# Substitutions in a minibinder against a MerR family regulator

The target is a MerR family transcriptional regulator from Enterobacterales.

Target sequence: MSYHTTDTVCAIAGILPATLRNWRRAGLIAAPDKVEGYGASQIMRILNLREMSAEGATLSEIRLRLHGKVLSAQSGWQCRQEELIEQLRHPSDELLQNRIRQVGTDYSSDDFVNCYLRPLNLWLRDDKSPDAALRLERFHRAVYKHACRVIGAAYRRKTVPMFLEAISVTDPTEIWMEAIRLTGQGCRLEVSPQPTGIPANAGLRYEHHLMWCGAGISQLMLWNYRHRLRDGLPVRLSGPDQNLLAPGR

Starting binder: MEEIERKIDDQEYDVGGVEFKIRKYKKLLAEQPGLTDAQRKQIKRFLAESKIELVEDQIKLIKLIIEYLKQ

Structure prediction before any mutation:
């Protein structure tokens, strides 16, 4: 019978410690054993809660579902996204930041980034209505601030050191959204957010070195990646263009 | 109390954000090439201001923890 620390459970589930505490406060999981920590049955419950929340159901909706009630009202990530779009029509950056923090601590980091932040970023970039550019800028600042907060807090915990390097981006906020995602997976990050054209020389200072490719990868950069990999450096390609690196491509 | 525990969680993230800013300014001073003397002075001012902000936010966190322990 194996038991695990809060940090280990959070890394397994891809959630922040604050998220795990929010799930406990919502009555969705029991407190851990004070001496032993989380057992296997609690970890399975946590993983089930992650799956139940993956479609964007709120903690209240999940609680009702667990008590046998079925809500017929439309819910999910579209509702969460519409709530933030409406908040962006309001001038308060404080309320915007609080809403992003609330969602960021209620869901897994994968779901928060991939189902909430990234689709919102795309929608806001395509918005043609009056003041759309201002709303996009306010969203970008709020995402950056949230990234700073979660990255900073990760240095106070037992986390895995990771270097996240922008190799190519069209939207710098892509890097900060990826940083939020990785931090929720138990990493503490050093971020190089601006492509320089020359890959950073981080050596073995980090357990992982992610090279983010969001706007393509040059042949020179691909050559550098392959040589660093052969040299035993802990490099990986990441981002939407990682399929360009499959063998035979 | 659950509300005070949430406030503590939020304040820990606020402290984290200031710590991130301090690390950023220290890295700029140590590693950024081509900084003018005026730019270097301004970044040193931002760093000093951030260190004050850190102390203020740490005091807020301590006060929340004391309030929690009194319950």
């Amino acid at each position: 019978m194996s038991y695990h620390t809060t940090d280990t459970v959070c890394a397994i589930a891809g959630i922040l410690p604050a998220t795990l505490r929010n799930w406990r406060r919502a009555g969705l999981i029991a407190a851990p054993d004070k001496v032993e920590g989380y057992g296997a049955s609690q970890i399975m419950r946590i993983l089930n809660l992650r799956e139940m929340s993956a479609e964007g159901a709120t903690l209240s909706e999940i609680r009702l579902r667990l008590h046998g009630k079925v809500l017929s009202a439309q819910s999910g990530w579209q509702c969460r996204q519409e709530e933030l779009i409406e908040q962006l029509r309001h001038p308060s950056d404080e309320l915007l930041q609080n809403r992003i923090r609330q969602v960021g601590t209620d869901y897994s980091s994968d779901d928060f980034v991939n189902c909430y932040l990234r689709p919102l970023n795309l929608w806001l970039r395509d918005d043609k209505s009056p003041d759309a550019a201002l709303r996009l800028e306010r969203f970008h600042r709020a995402v950056y601030k949230h990234a700073c907060r979660v990255i900073g807090a990760a240095y106070r915990r037992k986390t895995v050191p990771m270097f996240l390097e922008a190799i190519s981006v069209t939207d710098p906020t892509e890097i900060w959204m990826e940083a939020i995602r990785l931090t929720g997976q138990g990493c503490r990050l050093e971020v190089s957010p601006q492509p320089t054209g020359i890959p950073a020389n981080a050596g073995l200072r980090y357990e992982h070195h992610l090279m983010w490719c969001g706007a393509g990868i040059s042949q020179l950069m691909l050559w550098n990646y392959r040589h660093r990999l052969r040299d035993g450096l802990p490099v990986r390609l990441s981002g939407p263009d990682q399929n360009l690196l499959a063998p035979g491509r | 109390m659950e509300e005070i525990e949430r406030k503590i969680d939020d304040q820990e993230y606020d402290v984290g954000g200031v710590e991130f800013k301090i690390r950023k300014y220290k890295k700029l001073l140590a590693e950024q090439p081509g900084l003018t003397d005026a730019q270097r002075k301004q970044i040193k001012r931002f760093l000093a201001e951030s260190k004050i902000e850190l102390v203020e936010d740490q005091i807020k966190l301590i006060k929340l923890i004391i309030e929690y322990l009194k319950q």

All structures and binding outcomes here are computed predictions, not measurements.

## Lysine for Asp9, tyrosine for Phe20

The first candidate puts lysine in place of the binder's Asp9, which forms salt bridges with target Arg21 and Arg25, and tyrosine in place of Phe20, which rests on target Cys148, Ile151 and Trp176. The result is a large predicted loss, with no reliable pose. Lysine may be repelled by the arginines, though neither substitution is isolated.

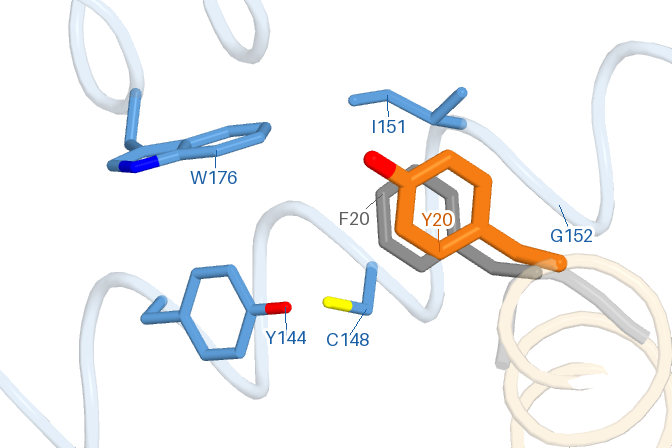
Tyrosine in place of Phe20, overlaid on the earlier pose near target Cys148, Ile151 and Trp176, with the old side chain gray, the new orange and target residues blue. These views use one predicted model apiece and draw its polar contacts as dashes; only those that persist from model to model count as bonds in the text.

## Arginine for Asp14, phenylalanine for Lys24

Arginine goes in place of Asp14, which pairs with target Arg101 and Arg149, and phenylalanine in place of Lys24, which hydrogen-bonds to target Tyr144. A predicted loss follows. The binder sits differently, with Phe24 against target Ile12 and Leu47 and Arg14 lacking a steady partner, perhaps through charge repulsion.

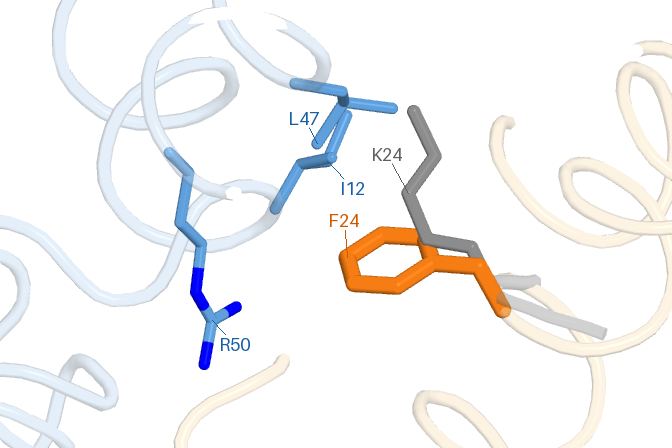
Phenylalanine in place of Lys24 near target Ile12 and Leu47, with the old binder overlaid on the new pose.

## Proline for Gly16, isoleucine for Lys27

This candidate has proline in place of Gly16, which grazes the target around Gly152, and isoleucine in place of Lys27, which pairs with target Glu190. It brings a predicted loss and an uncertain pose. Proline could distort the helix, and isoleucine cannot keep the salt bridge.

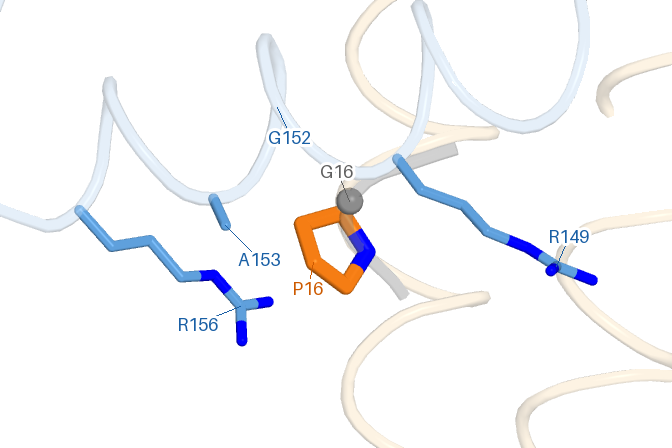
Proline in place of Gly16, near target Gly152 and Ala153.

## Tryptophan for Tyr13, tyrosine for Arg23

The binder's Tyr13 lies against target Ala18, Arg149, Val150 and Ala153, and its Arg23 against target Tyr155. With tryptophan in place of Tyr13 and tyrosine in place of Arg23, the predicted loss is large. No dependable pose emerges, and either new ring might fit poorly.

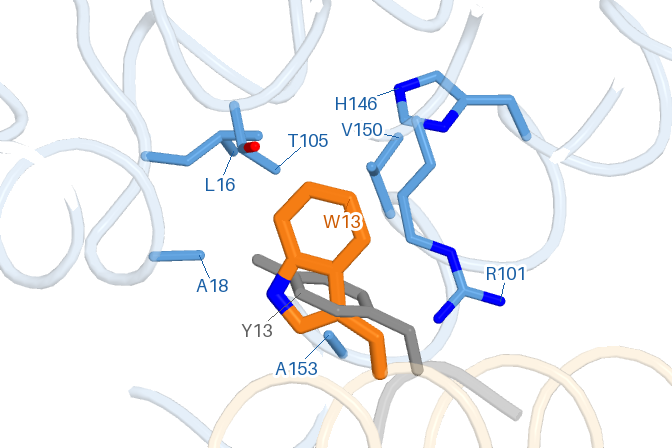
Tryptophan in place of Tyr13, near target Ala18, Val150 and Ala153.

## Glutamate for Asp9, aspartate for Gly16

Next come glutamate in place of Asp9, the partner of target Arg21 and Arg25, and aspartate in place of Gly16, which only brushes the target. The pair gives a predicted gain and becomes the working design.

Glu9 keeps both salt bridges, while Asp16 meets target Gly152 and Ala153 and pairs with Arg156, which the binder's Glu19 releases. The pose shifts, adding a hydrogen bond from Tyr13 to target Arg21. Another acid plausibly suits this arginine-rich surface, but either substitution could contribute.

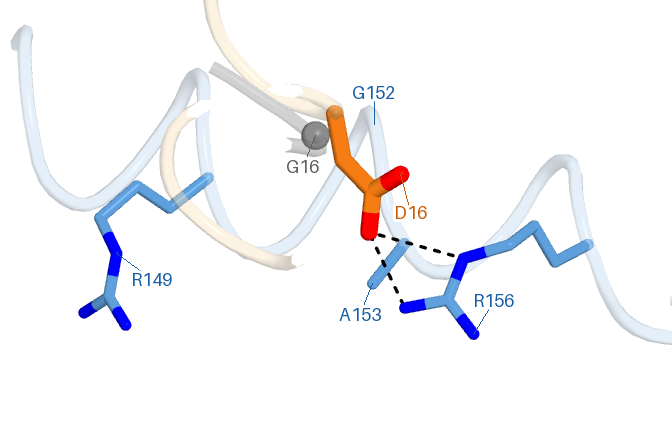
Aspartate in place of Gly16, near target Gly152, Ala153 and Arg156.

## Isoleucine for Tyr13, serine for Arg23

Isoleucine goes in place of Tyr13, now touching target Ala18, Arg21, Arg149 and Ala153, and serine in place of Arg23, beside target Tyr155. The candidate shows a large predicted loss and cannot be placed reliably. Smaller side chains may sacrifice packing, and isoleucine lacks tyrosine's hydrogen-bonding hydroxyl.

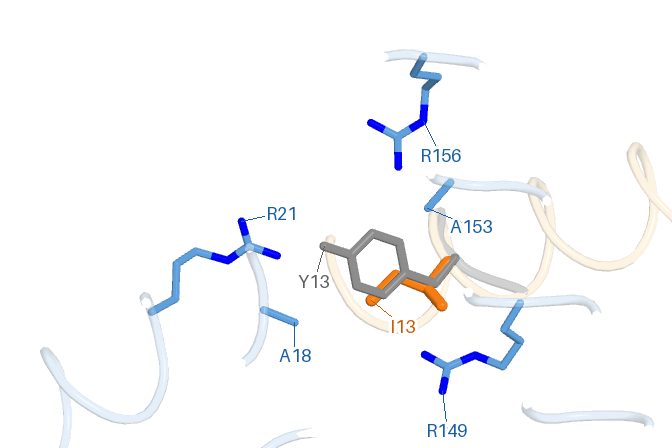
Isoleucine in place of Tyr13, overlaid on the earlier pose near target Ala18 and Arg21.

## Glutamate for Asp16, serine for Arg23

Asp16 pairs with target Arg156, and Arg23 leans on target Tyr155. Glutamate in place of Asp16, with serine in place of Arg23, produces a large predicted loss and no clear pose. Serine is a suspect for the second time, although the longer acid could also crowd the interface.

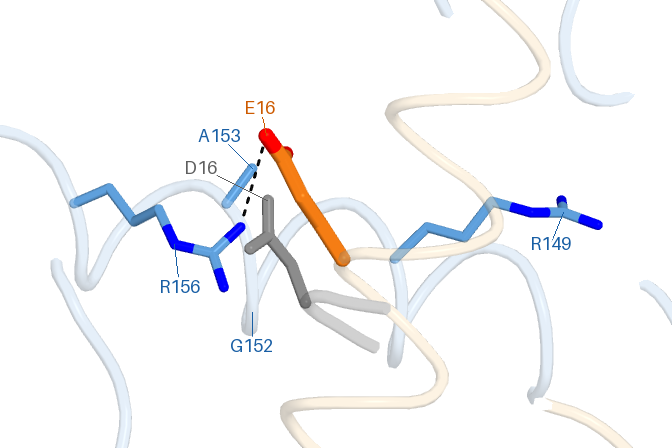
Glutamate in place of Asp16, near target Gly152 and Arg156.

## Tyrosine for Gly17, valine for Arg23

Here tyrosine stands in place of Gly17, which skims target Cys148 and Arg149, and valine in place of Arg23, the neighbor of target Tyr155. The predicted loss is large and the pose unresolved. Position 17 may lack room for a ring, while valine is short and poorly suited to helices.

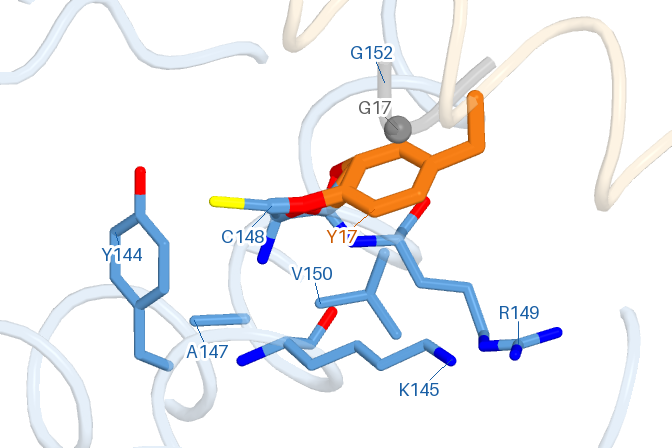
Tyrosine in place of Gly17, near target Lys145, Cys148 and Arg149.

## Aspartate for Tyr13, phenylalanine for Asp16

Aspartate in place of Tyr13, which spans target Ala18 and Ala153, accompanies phenylalanine in place of Asp16, the partner of target Arg156. A large predicted loss results, without a trustworthy pose. Giving up both aromatic packing and a salt bridge is a likely cause.

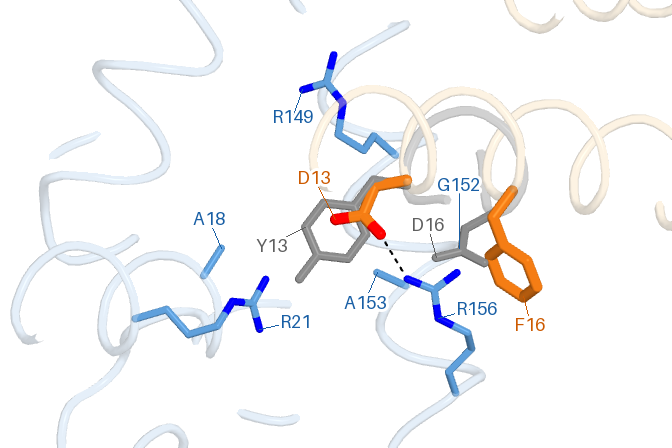
Aspartate in place of Tyr13 and phenylalanine in place of Asp16, near target Ala18, Ala153 and Arg156.

## Tyrosine for Phe20, leucine for Gln39

Tyrosine goes in place of Phe20, now against target Cys148, Ile151, Trp176 and Val191, and leucine in place of Gln39, which grazes target Gln194. Predicted binding is essentially unchanged, so neither is kept.

Tyr20 contacts target Cys148, Ile151 and Tyr155 and hydrogen-bonds to the Val191 backbone, while Leu39 rests on target Gln194. The new contacts may offset the missing one with Trp176. This tolerance points toward Lys9 as the first candidate's problem, though the backgrounds differ.

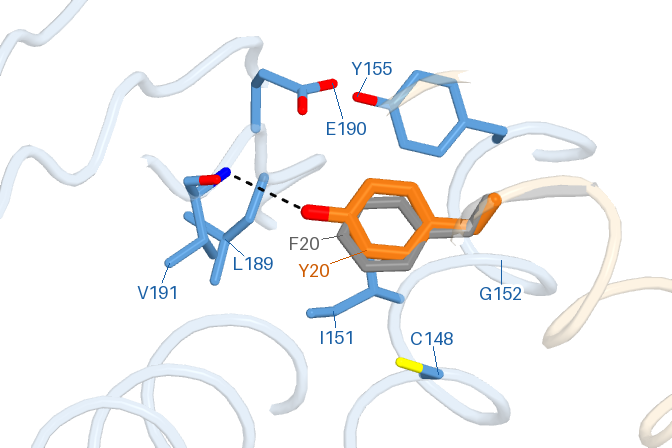
Tyrosine in place of Phe20, near target Ile151, Tyr155 and Val191.

## Isoleucine for Arg6, glutamate for Arg23

The binder's Arg6 lies near the like-charged target Arg25, and its Arg23 against target Tyr155. Isoleucine in place of Arg6 and glutamate in place of Arg23 cause a large predicted loss, leaving the placement uncertain. Any relief of repulsion may be outweighed by poorer packing on Tyr155.

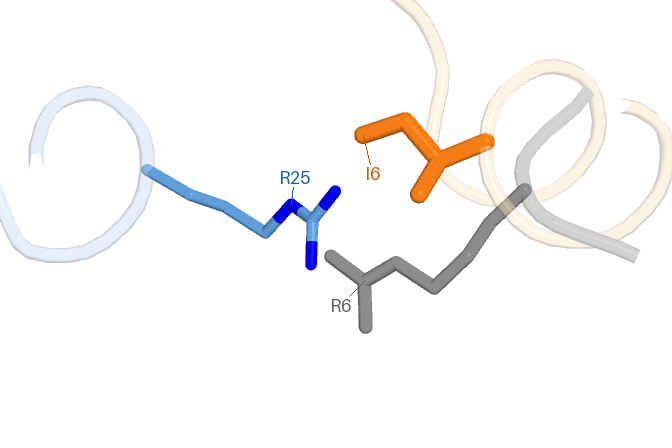
Isoleucine in place of Arg6, near target Arg25.

## Tryptophan for Arg6, methionine for Lys21

This candidate carries tryptophan in place of Arg6, near target Arg25, and methionine in place of Lys21, which lies on target Tyr144 and Cys148. It suffers a large predicted loss and has no reliable pose. The contacts do not explain why.

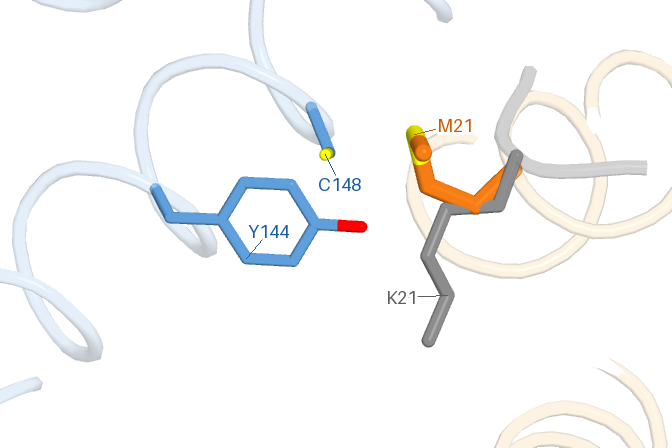
Methionine in place of Lys21, near target Tyr144 and Cys148.

## Methionine for Arg23, leucine for Lys24

Methionine goes in place of Arg23, on target Tyr155, and leucine in place of Lys24, now on target Trp176. The outcome is a predicted gain, and both enter the working design.

Met23 keeps the Tyr155 contact, and Leu24 touches target Trp176 and Pro193, a nonpolar patch that probably suits leucine better than lysine. Elsewhere, Lys27 gains a hydrogen bond to the backbone of target Asn201, while Glu31 loses its salt bridge with target Arg205.

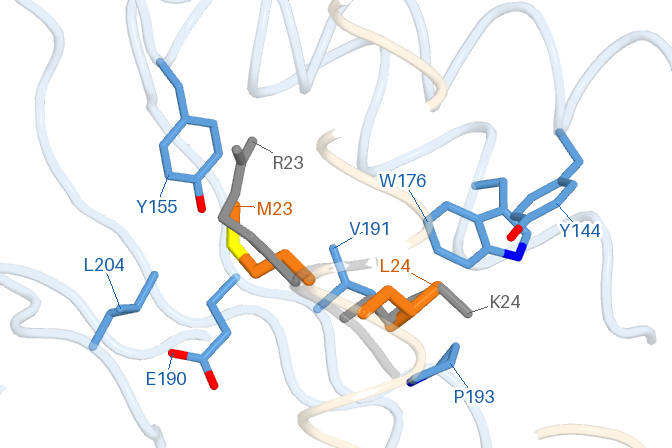
Methionine in place of Arg23 and leucine in place of Lys24, near target Tyr155, Trp176 and Pro193.

## Threonine for Val18, arginine for Met23

Threonine in place of Val18, which has no steady target contact, comes with arginine in place of Met23, on target Tyr155. A predicted gain makes this the working design.

Thr18 also lacks a steady partner, and Arg23 lies on Tyr155. Glu31 regains target Arg205, Leu28 reaches target Pro193, and Lys27 gives up its new hydrogen bond. Credit cannot be divided, but the result suggests that leucine drove the previous predicted gain.

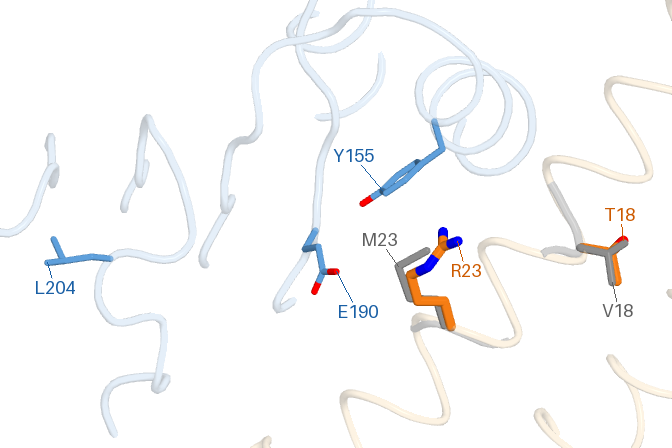
Arginine in place of Met23 and threonine in place of Val18, with target Tyr155, Glu190 and Leu204.

## Tryptophan for Glu9, tyrosine for Pro33

Glu9 pairs with target Arg21 and Arg25, while Pro33, in a binder loop, touches target Ile198 and Ala200 and makes a backbone hydrogen bond to Thr196. Tryptophan in place of Glu9 and tyrosine in place of Pro33 yield a predicted loss. The new residues keep only packing on Arg21 and Ile198, respectively, so the missing polar contacts probably matter.

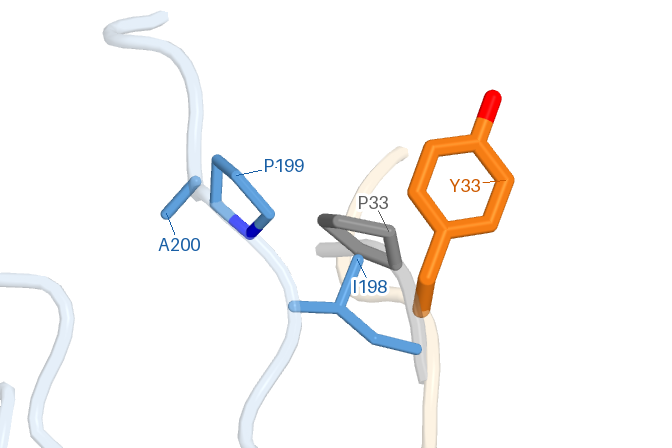
Tyrosine in place of Pro33, near target Ile198, Pro199 and Ala200.

## Arginine for Asp14, leucine for Asp16

Asp14 and Asp16 form salt bridges with target Arg149 and Arg156, respectively. With arginine in place of Asp14 and leucine in place of Asp16, there is a large predicted loss and no convincing pose. Removing two acids and adding a base likely spoils the charge match.

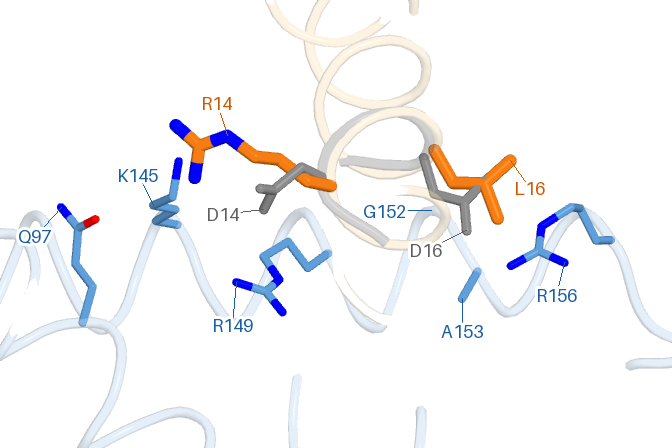
Arginine in place of Asp14 and leucine in place of Asp16, overlaid on the earlier pose near target Arg149 and Arg156.

## Leucine for Asp10, phenylalanine for Leu24

Leucine goes in place of Asp10, which brushes target Arg101 and Arg149, and phenylalanine in place of Leu24, on target Trp176. The pair registers a predicted loss.

Leu10 gains packing and a backbone hydrogen bond with target Arg101, and Phe24 covers target Trp176, Val191 and Pro193. However, Tyr13 loses target Arg149 and Leu28 loses target Pro193, so the new contacts may displace more useful ones.

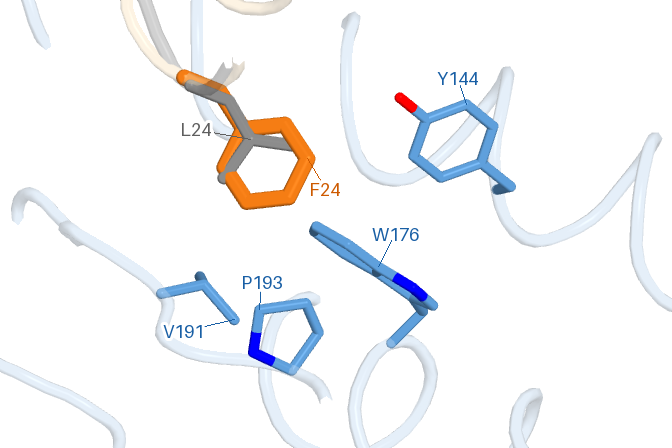
Phenylalanine in place of Leu24, near target Trp176, Val191 and Pro193.

## What the predictions favor

The best design carries Glu9, Asp16, Thr18 and Leu24, with a confidently modelled interface and a large predicted gain over the start.

Final binder: MEEIERKIEDQEYDVDGTEFKIRLYKKLLAEQPGLTDAQRKQIKRFLAESKIELVEDQIKLIKLIIEYLKQ

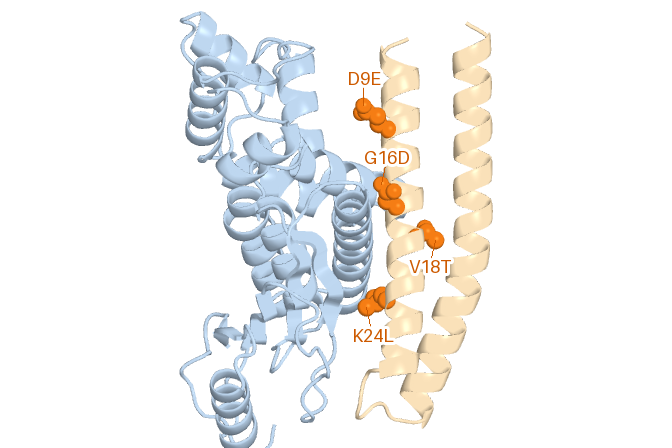
The final complex, with the target pale blue, the binder pale orange and side chains that differ from the start as orange spheres.

The predictions favor a first helix with an acidic stretch followed by nonpolar contacts. Acids at binder positions 9, 14 and 16 meet target Arg21, Arg25, Arg149 and Arg156, with the binder's Tyr13 packed among them. Further along, they favor phenylalanine or possibly tyrosine at 20, leucine at 24 against target Trp176, and a long side chain at 23, arginine or methionine, against target Tyr155. The binder's Glu31 and Pro33 extend the interface onto a target loop.

The changes to avoid appear to be removing those three acids, replacing Tyr13, putting a ring at 17, and placing a short or acidic residue at 23. Because substitutions come in pairs, each of these preferences remains an inference.